Side-chain swaps in an antibody against a nucleotidyltransferase

The target was a nucleotidyltransferase from Ignavibacterium album: MKIDKEYILKFLRHNKNFLRKEFGVTEISLFGSFARGEETEDSDIDLFVDMPPDLHKLLSLIEFLENNLKRKIDIVRNREYLKQRLVRRIQEEKISA

The starting antibody Fv, numbered sequentially along each chain, was: VH: EVQLQQSGPELVKPGASVKMSCKASGYTFTNFLMHWVKQKPGQGLEWIGYINPNNGDTKYNEKFKGKATLTSDKSSSTAYMELSSLTSEDSAVYYCARISLPDYWGQGTLVTVSA VL: DIVMTQSPATLSVTPGDRVSLSCRASQSVDLKLHWYRQKSHESPRLLIKYASFLESGIPSRFSGSGSGSDFTLSINSVEPEDVGVYYCQNRNWRGTTFGSGTKLEIK

In silico complex, binder last:
């Protein structure tokens, strides 16, 4: 099964109500190598997520996504005090689900 | 409420095959992996594998490749496991489980392999 | 492959005792370590997720700690109903591994 940005975005969009109900996700965006179309077989999926600061929900979200997308999931939760260089990179390349 | 209802006990002869079922209710069957776990009498838990009911993808513990075959049926929300070429080492309780958000376990299916 | 080693294999205690059960992973699993209890003739029951998060309905006398490769489940005052076999578990989309188990008995 090929995983690319179209597959990932379709999955996230299809599950948007479930993600909101179970994890409190209000916005979720793809960034990084998948968003740029530069991914390799071993690339992690980078996601920028608006959700409450709840570690248990974050770990559960990561597990749900990894189980369904079969890739390591790296989440940057949108929050105060993120490094400006990181925020700028995310905003430049992100694709909202 | 979520339930995983497993098929009844099986008494089978060496060399035969057995197929057991796990019917899910109370949740969206295709959103979660279905796991299978073996437990020999008085022994620990051994993970067999999982199936993704959404697309049929499977992962197996290497120990069980060629022994166990996992399938599922979306329309009946039922997962299946077939064990082939049975020996006395296959005598065990077999659980199906949804592991995450939260965990639910079936009641187990006892398989007894006896000449 | 990740091997999960639990110790002790058996622990005999008196009600009211504080106990600690150990789980060691052969390589780092970060926080992806979960604890189950299986009572005689029952299915396993999840107690603790992600090393330290108590599952709904589990008494507060249970707690978990650790990260990486060394994990502990603690019961601050053992009750007779806590008898059973305790398993640690690591899982991800590549597979699932259970520990060897610790049997908890009342003297």
């Amino acid at each position: 099964m090929k995983i690319d940005k179209e597959y990932i975005l379709k999955f996230l969009r299809h599950n948007k109500n479930f993600l909101r109900k179970e994890f409190g996700v209000t916005e979720i965006s793809l960034f990084g190598s998948f968003a740029r179309g530069e991914e390799t077989e071993d690339s992690d999926i980078d996601l920028f997520v608006d959700m409450p600061p709840d570690l248990h929900k974050l770990l559960s979200l990561i597990e749900f996504l990894e189980n369904n997308l079969k890739r390591k999931i790296d989440i940057v939760r949108n929050r105060e005090y993120l490094k400006q260089r990181l925020v700028r990179r995310i905003q430049e390349e992100k694709i909202s689900a | 409420e979520v339930q995983l209802q497993q098929s009844g006990p099986e008494l089978v002869k060496p060399g035969a095959s057995v197929k057991m079922s796990c019917k899910a209710s109370g949740y969206t069957f295709t959103n979660f992996l279905m796991h299978w776990v073996k437990q020999k009498p008085g022994q620990g838990l051994e993970w067999i594998g999982y199936i993704n009911p959404n697309n049929g993808d499977t992962k197996y513990n290497e120990k069980f490749k060629g022994k166990a075959t996992l399938t599922s049926d979306k329309s009946s929300s039922t997962a299946y496991m077939e064990l082939s070429s049975l020996t006395s080492e296959d005598s065990a309780v077999y659980y199906c489980a949804r592991i995450s958000l939260p965990d639910y376990w079936g009641q187990g299916t006892l398989v007894t392999v006896s000449a | 492959d990740i091997v999960m080693t639990q110790s002790p294999a058996t622990l005999s205690v008196t009600p009211g005792d504080r106990v600690s059960l150990s789980c060691r992973a052969s390589q780092s699993v970060d926080l992806k370590l979960h604890w189950y209890r299986q009572k005689s003739h029952e299915s396993p029951r999840l107690l603790i997720k992600y090393a330290s998060f108590l599952e709904s309905g589990i008494p507060s006398r249970f707690s978990g700690s650790g990260s990486g490769s060394d994990f502990t489940l603690s019961i601050n005052s053992v009750e007779p109903e806590d008898v059973g076999v305790y398993y640690c578990q690591n899982r991800n989309w590549r597979g699932t591994t259970f520990g060897s188990g610790t049997k908890l008995e009342i003297k």

All structures and binding effects here were computed, and only experiments could confirm them.

The variant with light-chain Lys32 to Thr and Ser52 to Lys was predicted to preserve affinity. Thr32 gave up a salt bridge to target Glu66, and Lys52 only grazed target Leu55, so the bridge appeared dispensable. The starting design remained the reference, the best design so far, on which each new variant was built.

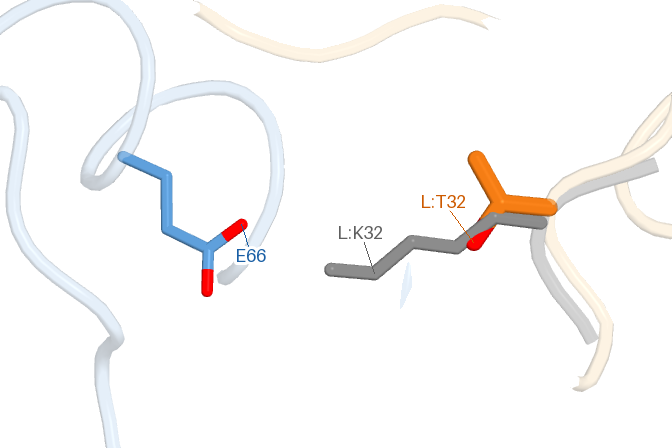
Light-chain Lys32 to Thr near target Glu66, with the old side chain gray, the new one orange and target residues blue. Only one of the repeated predictions is pictured each time, with dashes for its possible hydrogen bonds; a bond that most other predictions lack is treated as absent in the text.

Heavy-chain Ser100 to Asn could be thought of as neutral for modelled binding. In CDR-H3, serine had brushed target Glu63 and Asn67, whereas asparagine packed against Glu63. The swap was not kept.

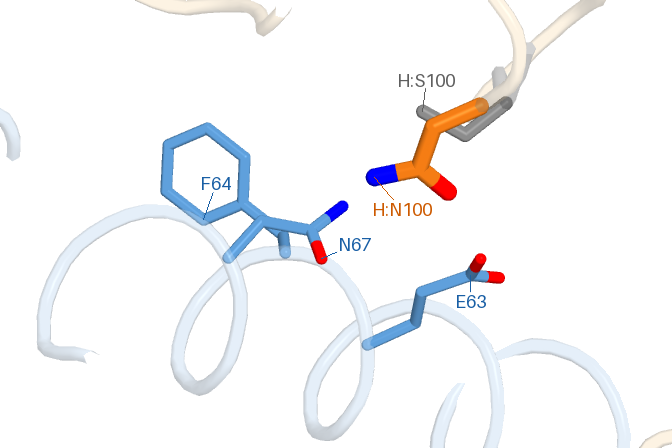
Heavy-chain Ser100 to Asn, with target Glu63, Phe64 and Asn67.

The model suggested that light-chain Tyr50 to Ala left affinity lower than before. This CDR-L2 tyrosine had lain against target His56, Leu59 and Ser60 and hydrogen-bonded to Glu63. Alanine barely reached Leu59 and was probably too small to cover this face of the helix.

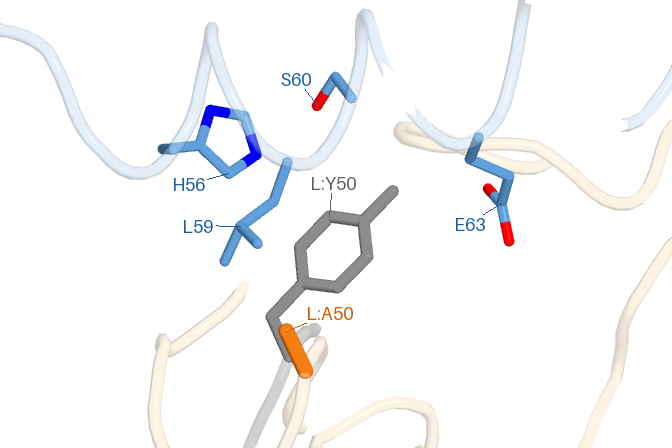
Light-chain Tyr50 to Ala, with target His56, Leu59, Ser60 and Glu63.

With light-chain Tyr50 to Arg and Phe53 to Val, the predicted interaction was severely undermined. Arginine formed a salt bridge to target Glu63 and a hydrogen bond to Ser60 but lost His56, while valine lost target Leu55. New polar contacts apparently could not replace the packing of two aromatic rings.

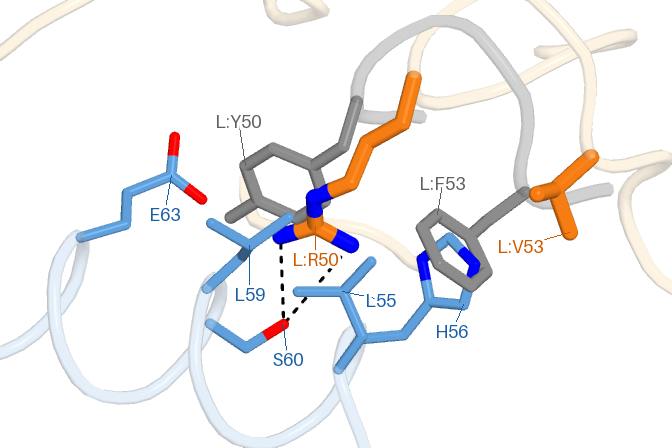
Light-chain Tyr50 to Arg and Phe53 to Val, with target Leu55, His56, Ser60 and Glu63.

Against the reference, light-chain Lys32 to Tyr and Tyr50 to Phe were predicted to leave binding about unchanged. The bridge to target Glu66 and the hydrogen bond to Glu63 both disappeared, but Phe50 still covered target His56, Leu59 and Ser60. This suggested that the ring at position 50 mattered more than its hydroxyl.

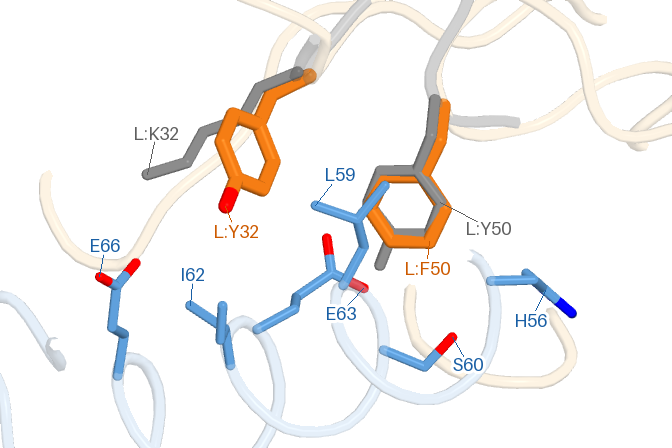
Light-chain Lys32 to Tyr and Tyr50 to Phe, with target His56, Leu59, Glu63 and Glu66.

In computed binding, heavy-chain Asp57 to Gly with Leu101 to Lys was a step backward. Glycine lost the salt bridge to target Lys70. Leu101 had nestled against target Phe23, Ser60 and Phe64, whereas lysine only skimmed the first two. A charge probably suited that largely hydrophobic patch poorly, although the swaps were not separated.

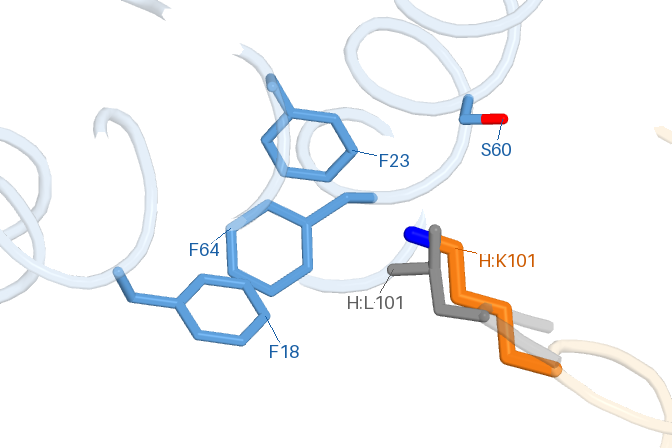
Heavy-chain Leu101 to Lys, with target Phe23, Ser60 and Phe64.

The variant with heavy-chain Asp57 to Arg was predicted to lower affinity. This CDR-H2 position traded its bridge to target Lys70 for contact with target Met1. Placing a positive charge near the lysine was a plausible cause.

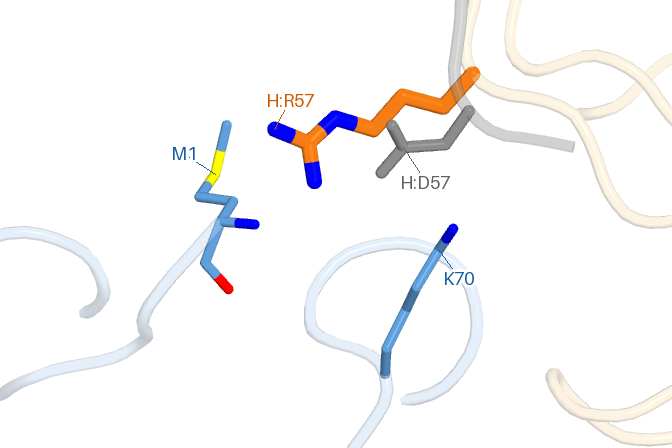
Heavy-chain Asp57 to Arg, with target Met1 and Lys70.

Heavy-chain Asn31 to Leu with Ser100 to Asn amounted to an upgrade in modelled binding. Asn31 in CDR-H1 had only grazed the target, but leucine packed against target Phe64 and its backbone hydrogen-bonded to Asn68. Asn100 again met target Glu63. Since Asn100 alone had been neutral, the hydrophobic contact of Leu31 was the likelier source of the gain, though the two may have cooperated. Both swaps entered the new reference.

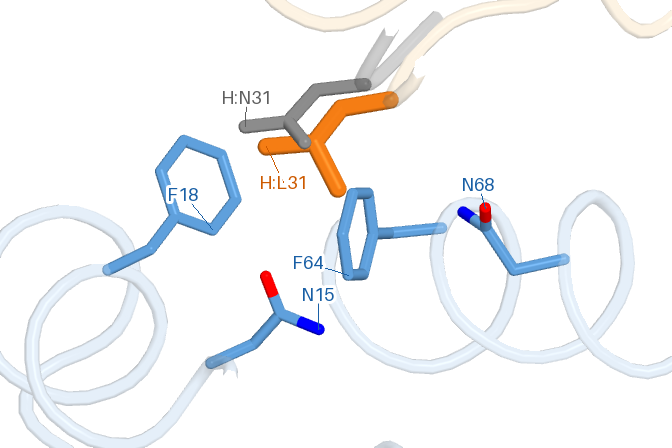
Heavy-chain Asn31 to Leu, with target Asn15, Phe18, Phe64 and Asn68.

The model suggested that heavy-chain Ile99 to Leu and Leu101 to His left affinity about where it was. Position 99 stayed in marginal contact with target Glu63. Histidine kept target Ser60 but lost Phe23 and Phe64, so packing on those rings from position 101 seemed not to be essential.

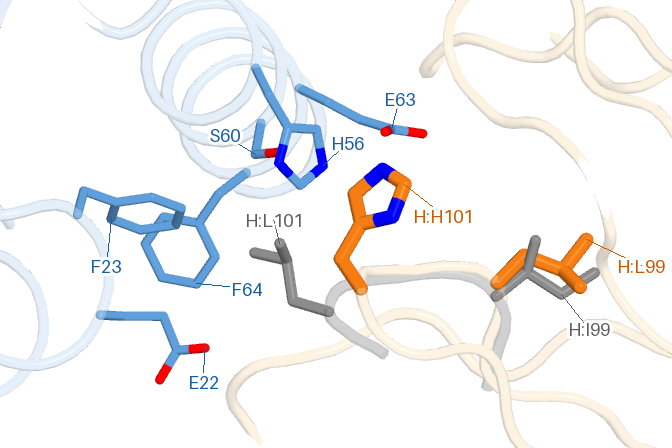
Heavy-chain Ile99 to Leu and Leu101 to His, with target Phe23, Ser60, Glu63 and Phe64.

After heavy-chain Leu33 to Ile, the computed interaction was essentially undisturbed. Both isomers rested against target Asn67. Elsewhere, heavy-chain Leu101 gained contact with target Glu22, and heavy-chain Asp57 lost its salt bridge.

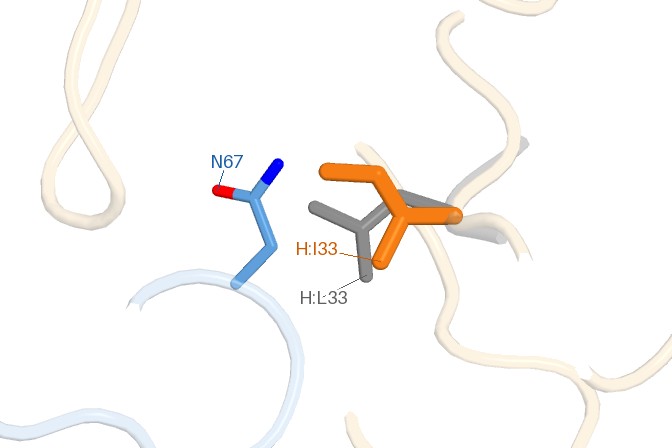
Heavy-chain Leu33 to Ile, with target Asn67.

Against the reference, light-chain Lys32 to Ser and Phe53 to Gln were predicted to make a far poorer binder. Serine lost the bridge to target Glu66. Glutamine hydrogen-bonded to target His56 but lost Leu55, and light-chain Lys49 and Tyr50 no longer packed against His56. Because earlier variants had tolerated losing Lys32, removal of the Phe53 ring was the likelier cause.

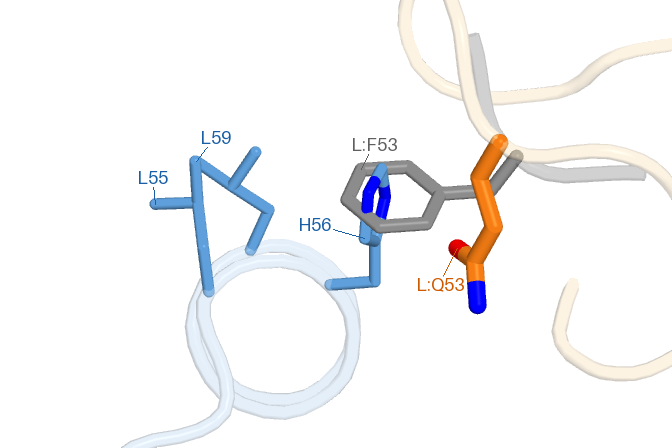
Light-chain Phe53 to Gln, with target Leu55, His56 and Leu59.

In predicted binding, heavy-chain Leu101 to Ile with light-chain Tyr50 to Leu was a large step backward. Isoleucine exchanged target Phe23 and Phe64 for packing and a backbone hydrogen bond with Glu63. Leu50 retained only target Leu59. Both side chains were hydrophobic, which suggested that shape mattered too, at one or both positions.

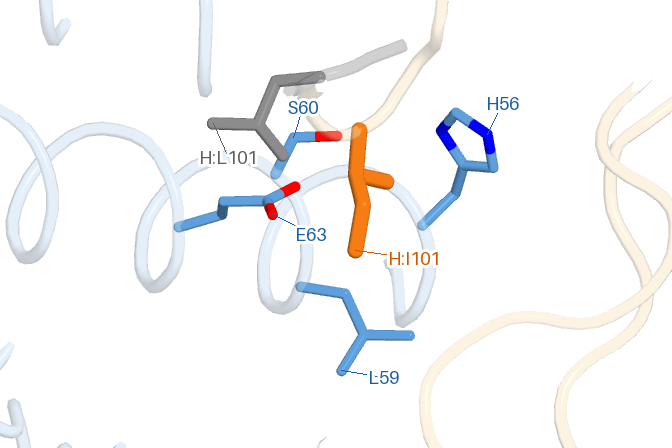
Heavy-chain Leu101 to Ile, with target Ser60 and Glu63 and the old binder laid onto the new pose.

The variant with heavy-chain Phe32 to Ser and light-chain Asn92 to Arg was computed to lower affinity. Serine lost the aromatic contact with target Phe18, and heavy-chain Leu31 lost its hydrogen bond to target Asn68. Position 92 only brushed target Asn67 before and after, so the contacts pointed toward the missing ring without isolating it.

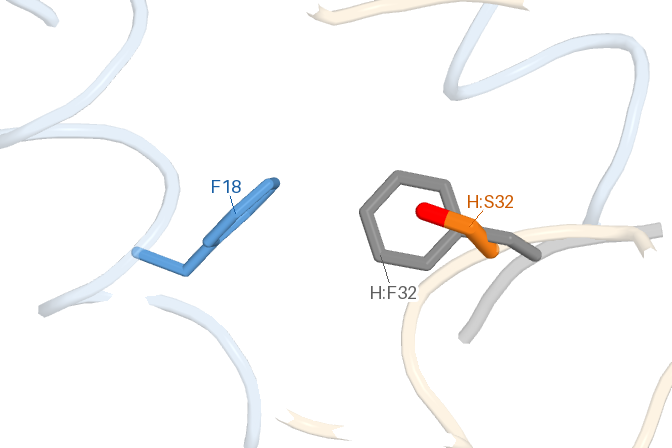
Heavy-chain Phe32 to Ser, with target Phe18.

Light-chain Phe53 to Thr with Arg91 to Tyr amounted to a severe downgrade in predicted binding. Phe53 had covered target Leu55 and His56, and Arg91 in CDR-L3 had formed a salt bridge with target Glu63. The variant could not be placed reliably on the target, so no new contacts were available to explain the result.

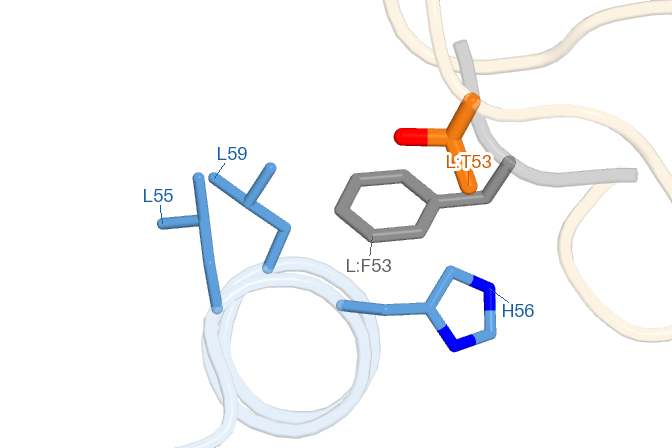
Light-chain Phe53 to Thr, with target Leu55, His56 and Leu59.

The model suggested that heavy-chain Leu31 to Gly and Leu101 to Ile left affinity far lower than before. Glycine scarcely reached target Phe18 and Phe64, and isoleucine held only Ser60. The antibody shifted, and light-chain Tyr50 lost target His56 and Ser60. Withdrawing both leucines from the target's aromatic patch may have loosened the whole interface.

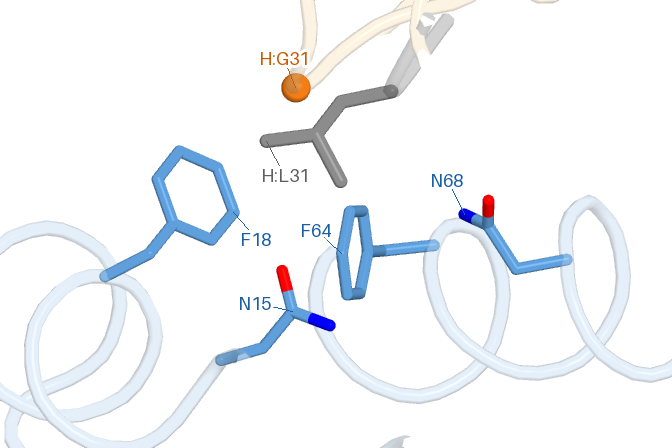
Heavy-chain Leu31 to Gly, with target Phe18, Phe64 and Asn68.

With heavy-chain Asp57 to Gln, the modelled interaction was largely undisturbed. The neutral amide replaced the salt bridge with a glancing contact to target Lys70, implying that the bridge contributed little.

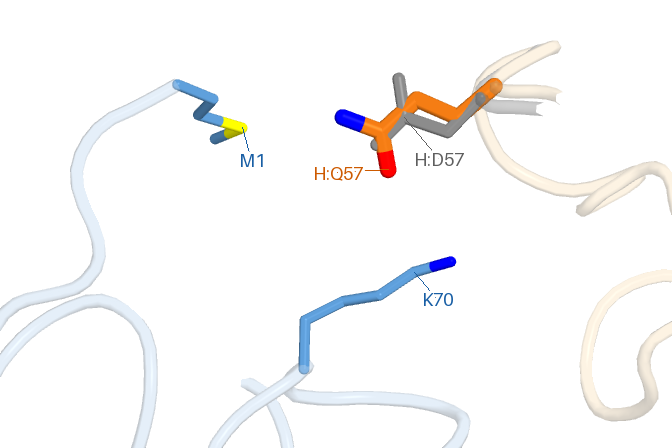
Heavy-chain Asp57 to Gln, with target Met1 and Lys70.

Against the reference, heavy-chain Asp57 to Leu was predicted to give an equivalent binder. Leucine lay at the fringe of target Met1 and Lys70. As with glutamine, this suggested that the earlier arginine had been penalized for its charge or bulk more than for the missing bridge. Asp57 was retained.

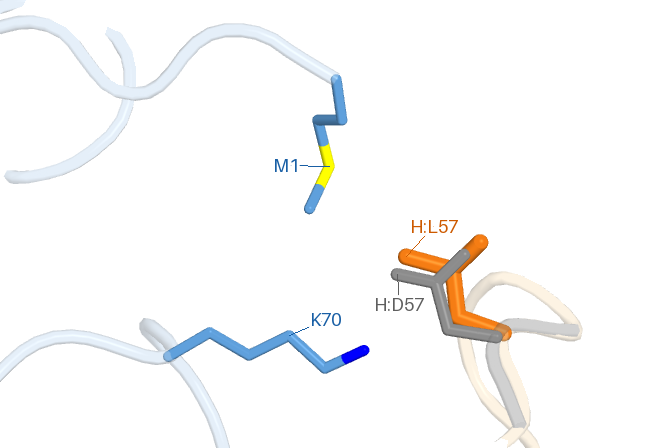
Heavy-chain Asp57 to Leu, with target Met1 and Lys70.

In computed binding, heavy-chain Asn52 to Leu was an improvement over the reference. In CDR-H2, asparagine had lightly touched target Asn67, and leucine lightly touched both Asn67 and Asn68. These slight contacts did not explain the gain. The swap was kept.

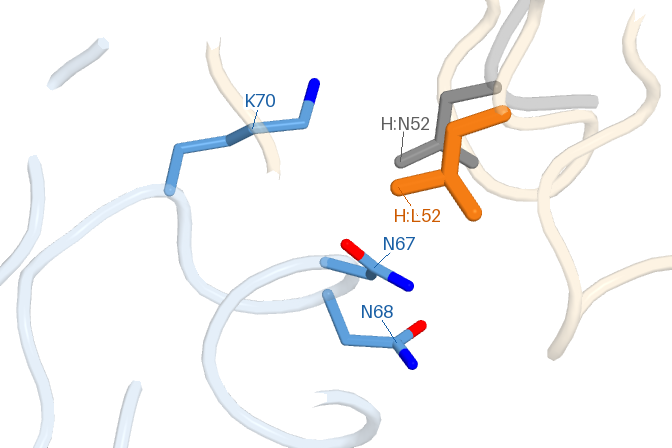
Heavy-chain Asn52 to Leu, with target Asn67, Asn68 and Lys70.

The best design thus carried heavy-chain Asn31 to Leu, Asn52 to Leu and Ser100 to Asn, and was predicted to bind far better than the start, with a confidently modelled interface. Its sequence was: VH: EVQLQQSGPELVKPGASVKMSCKASGYTFTLFLMHWVKQKPGQGLEWIGYILPNNGDTKYNEKFKGKATLTSDKSSSTAYMELSSLTSEDSAVYYCARINLPDYWGQGTLVTVSA VL: DIVMTQSPATLSVTPGDRVSLSCRASQSVDLKLHWYRQKSHESPRLLIKYASFLESGIPSRFSGSGSGSDFTLSINSVEPEDVGVYYCQNRNWRGTTFGSGTKLEIK

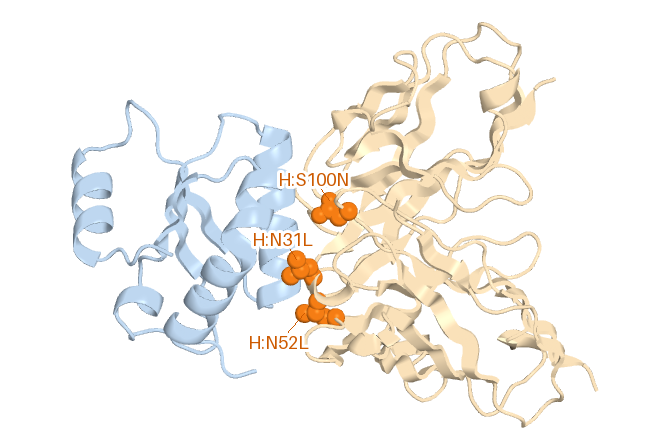
The final complex, with the target pale blue, the antibody pale orange and the side chains that differ from the start as orange spheres.

Overall, the predictions favored well-fitted nonpolar packing on two parts of the target. On the light chain, they favored aromatic rings at positions 50 and 53, lying along target Leu55, His56, Leu59 and Ser60, with either Tyr or Phe tolerated at 50. On the heavy chain, they favored Leu31, which in the final design met target Phe11, Asn15, Phe18 and Phe64, together with Phe32 against target Phe18 and Leu101 against target Phe23 and Phe64. Leucine was also preferred at heavy-chain 52. Light-chain Arg91 and heavy-chain Asn100 supplied polar partners for target Glu63, and light-chain Trp93 covered target Glu66, Lys70 and Arg71, although no separate benefit was established for these three.

The salt bridges from light-chain Lys32 and heavy-chain Asp57 appeared expendable. The predictions disfavored arginine at heavy-chain 57, as well as the paired swaps that put Lys or Ile at heavy-chain 101, where His was tolerated. Most consistently, they disfavored variants that removed an aromatic ring from light-chain 50 or 53, even when a new hydrogen bond or salt bridge took its place.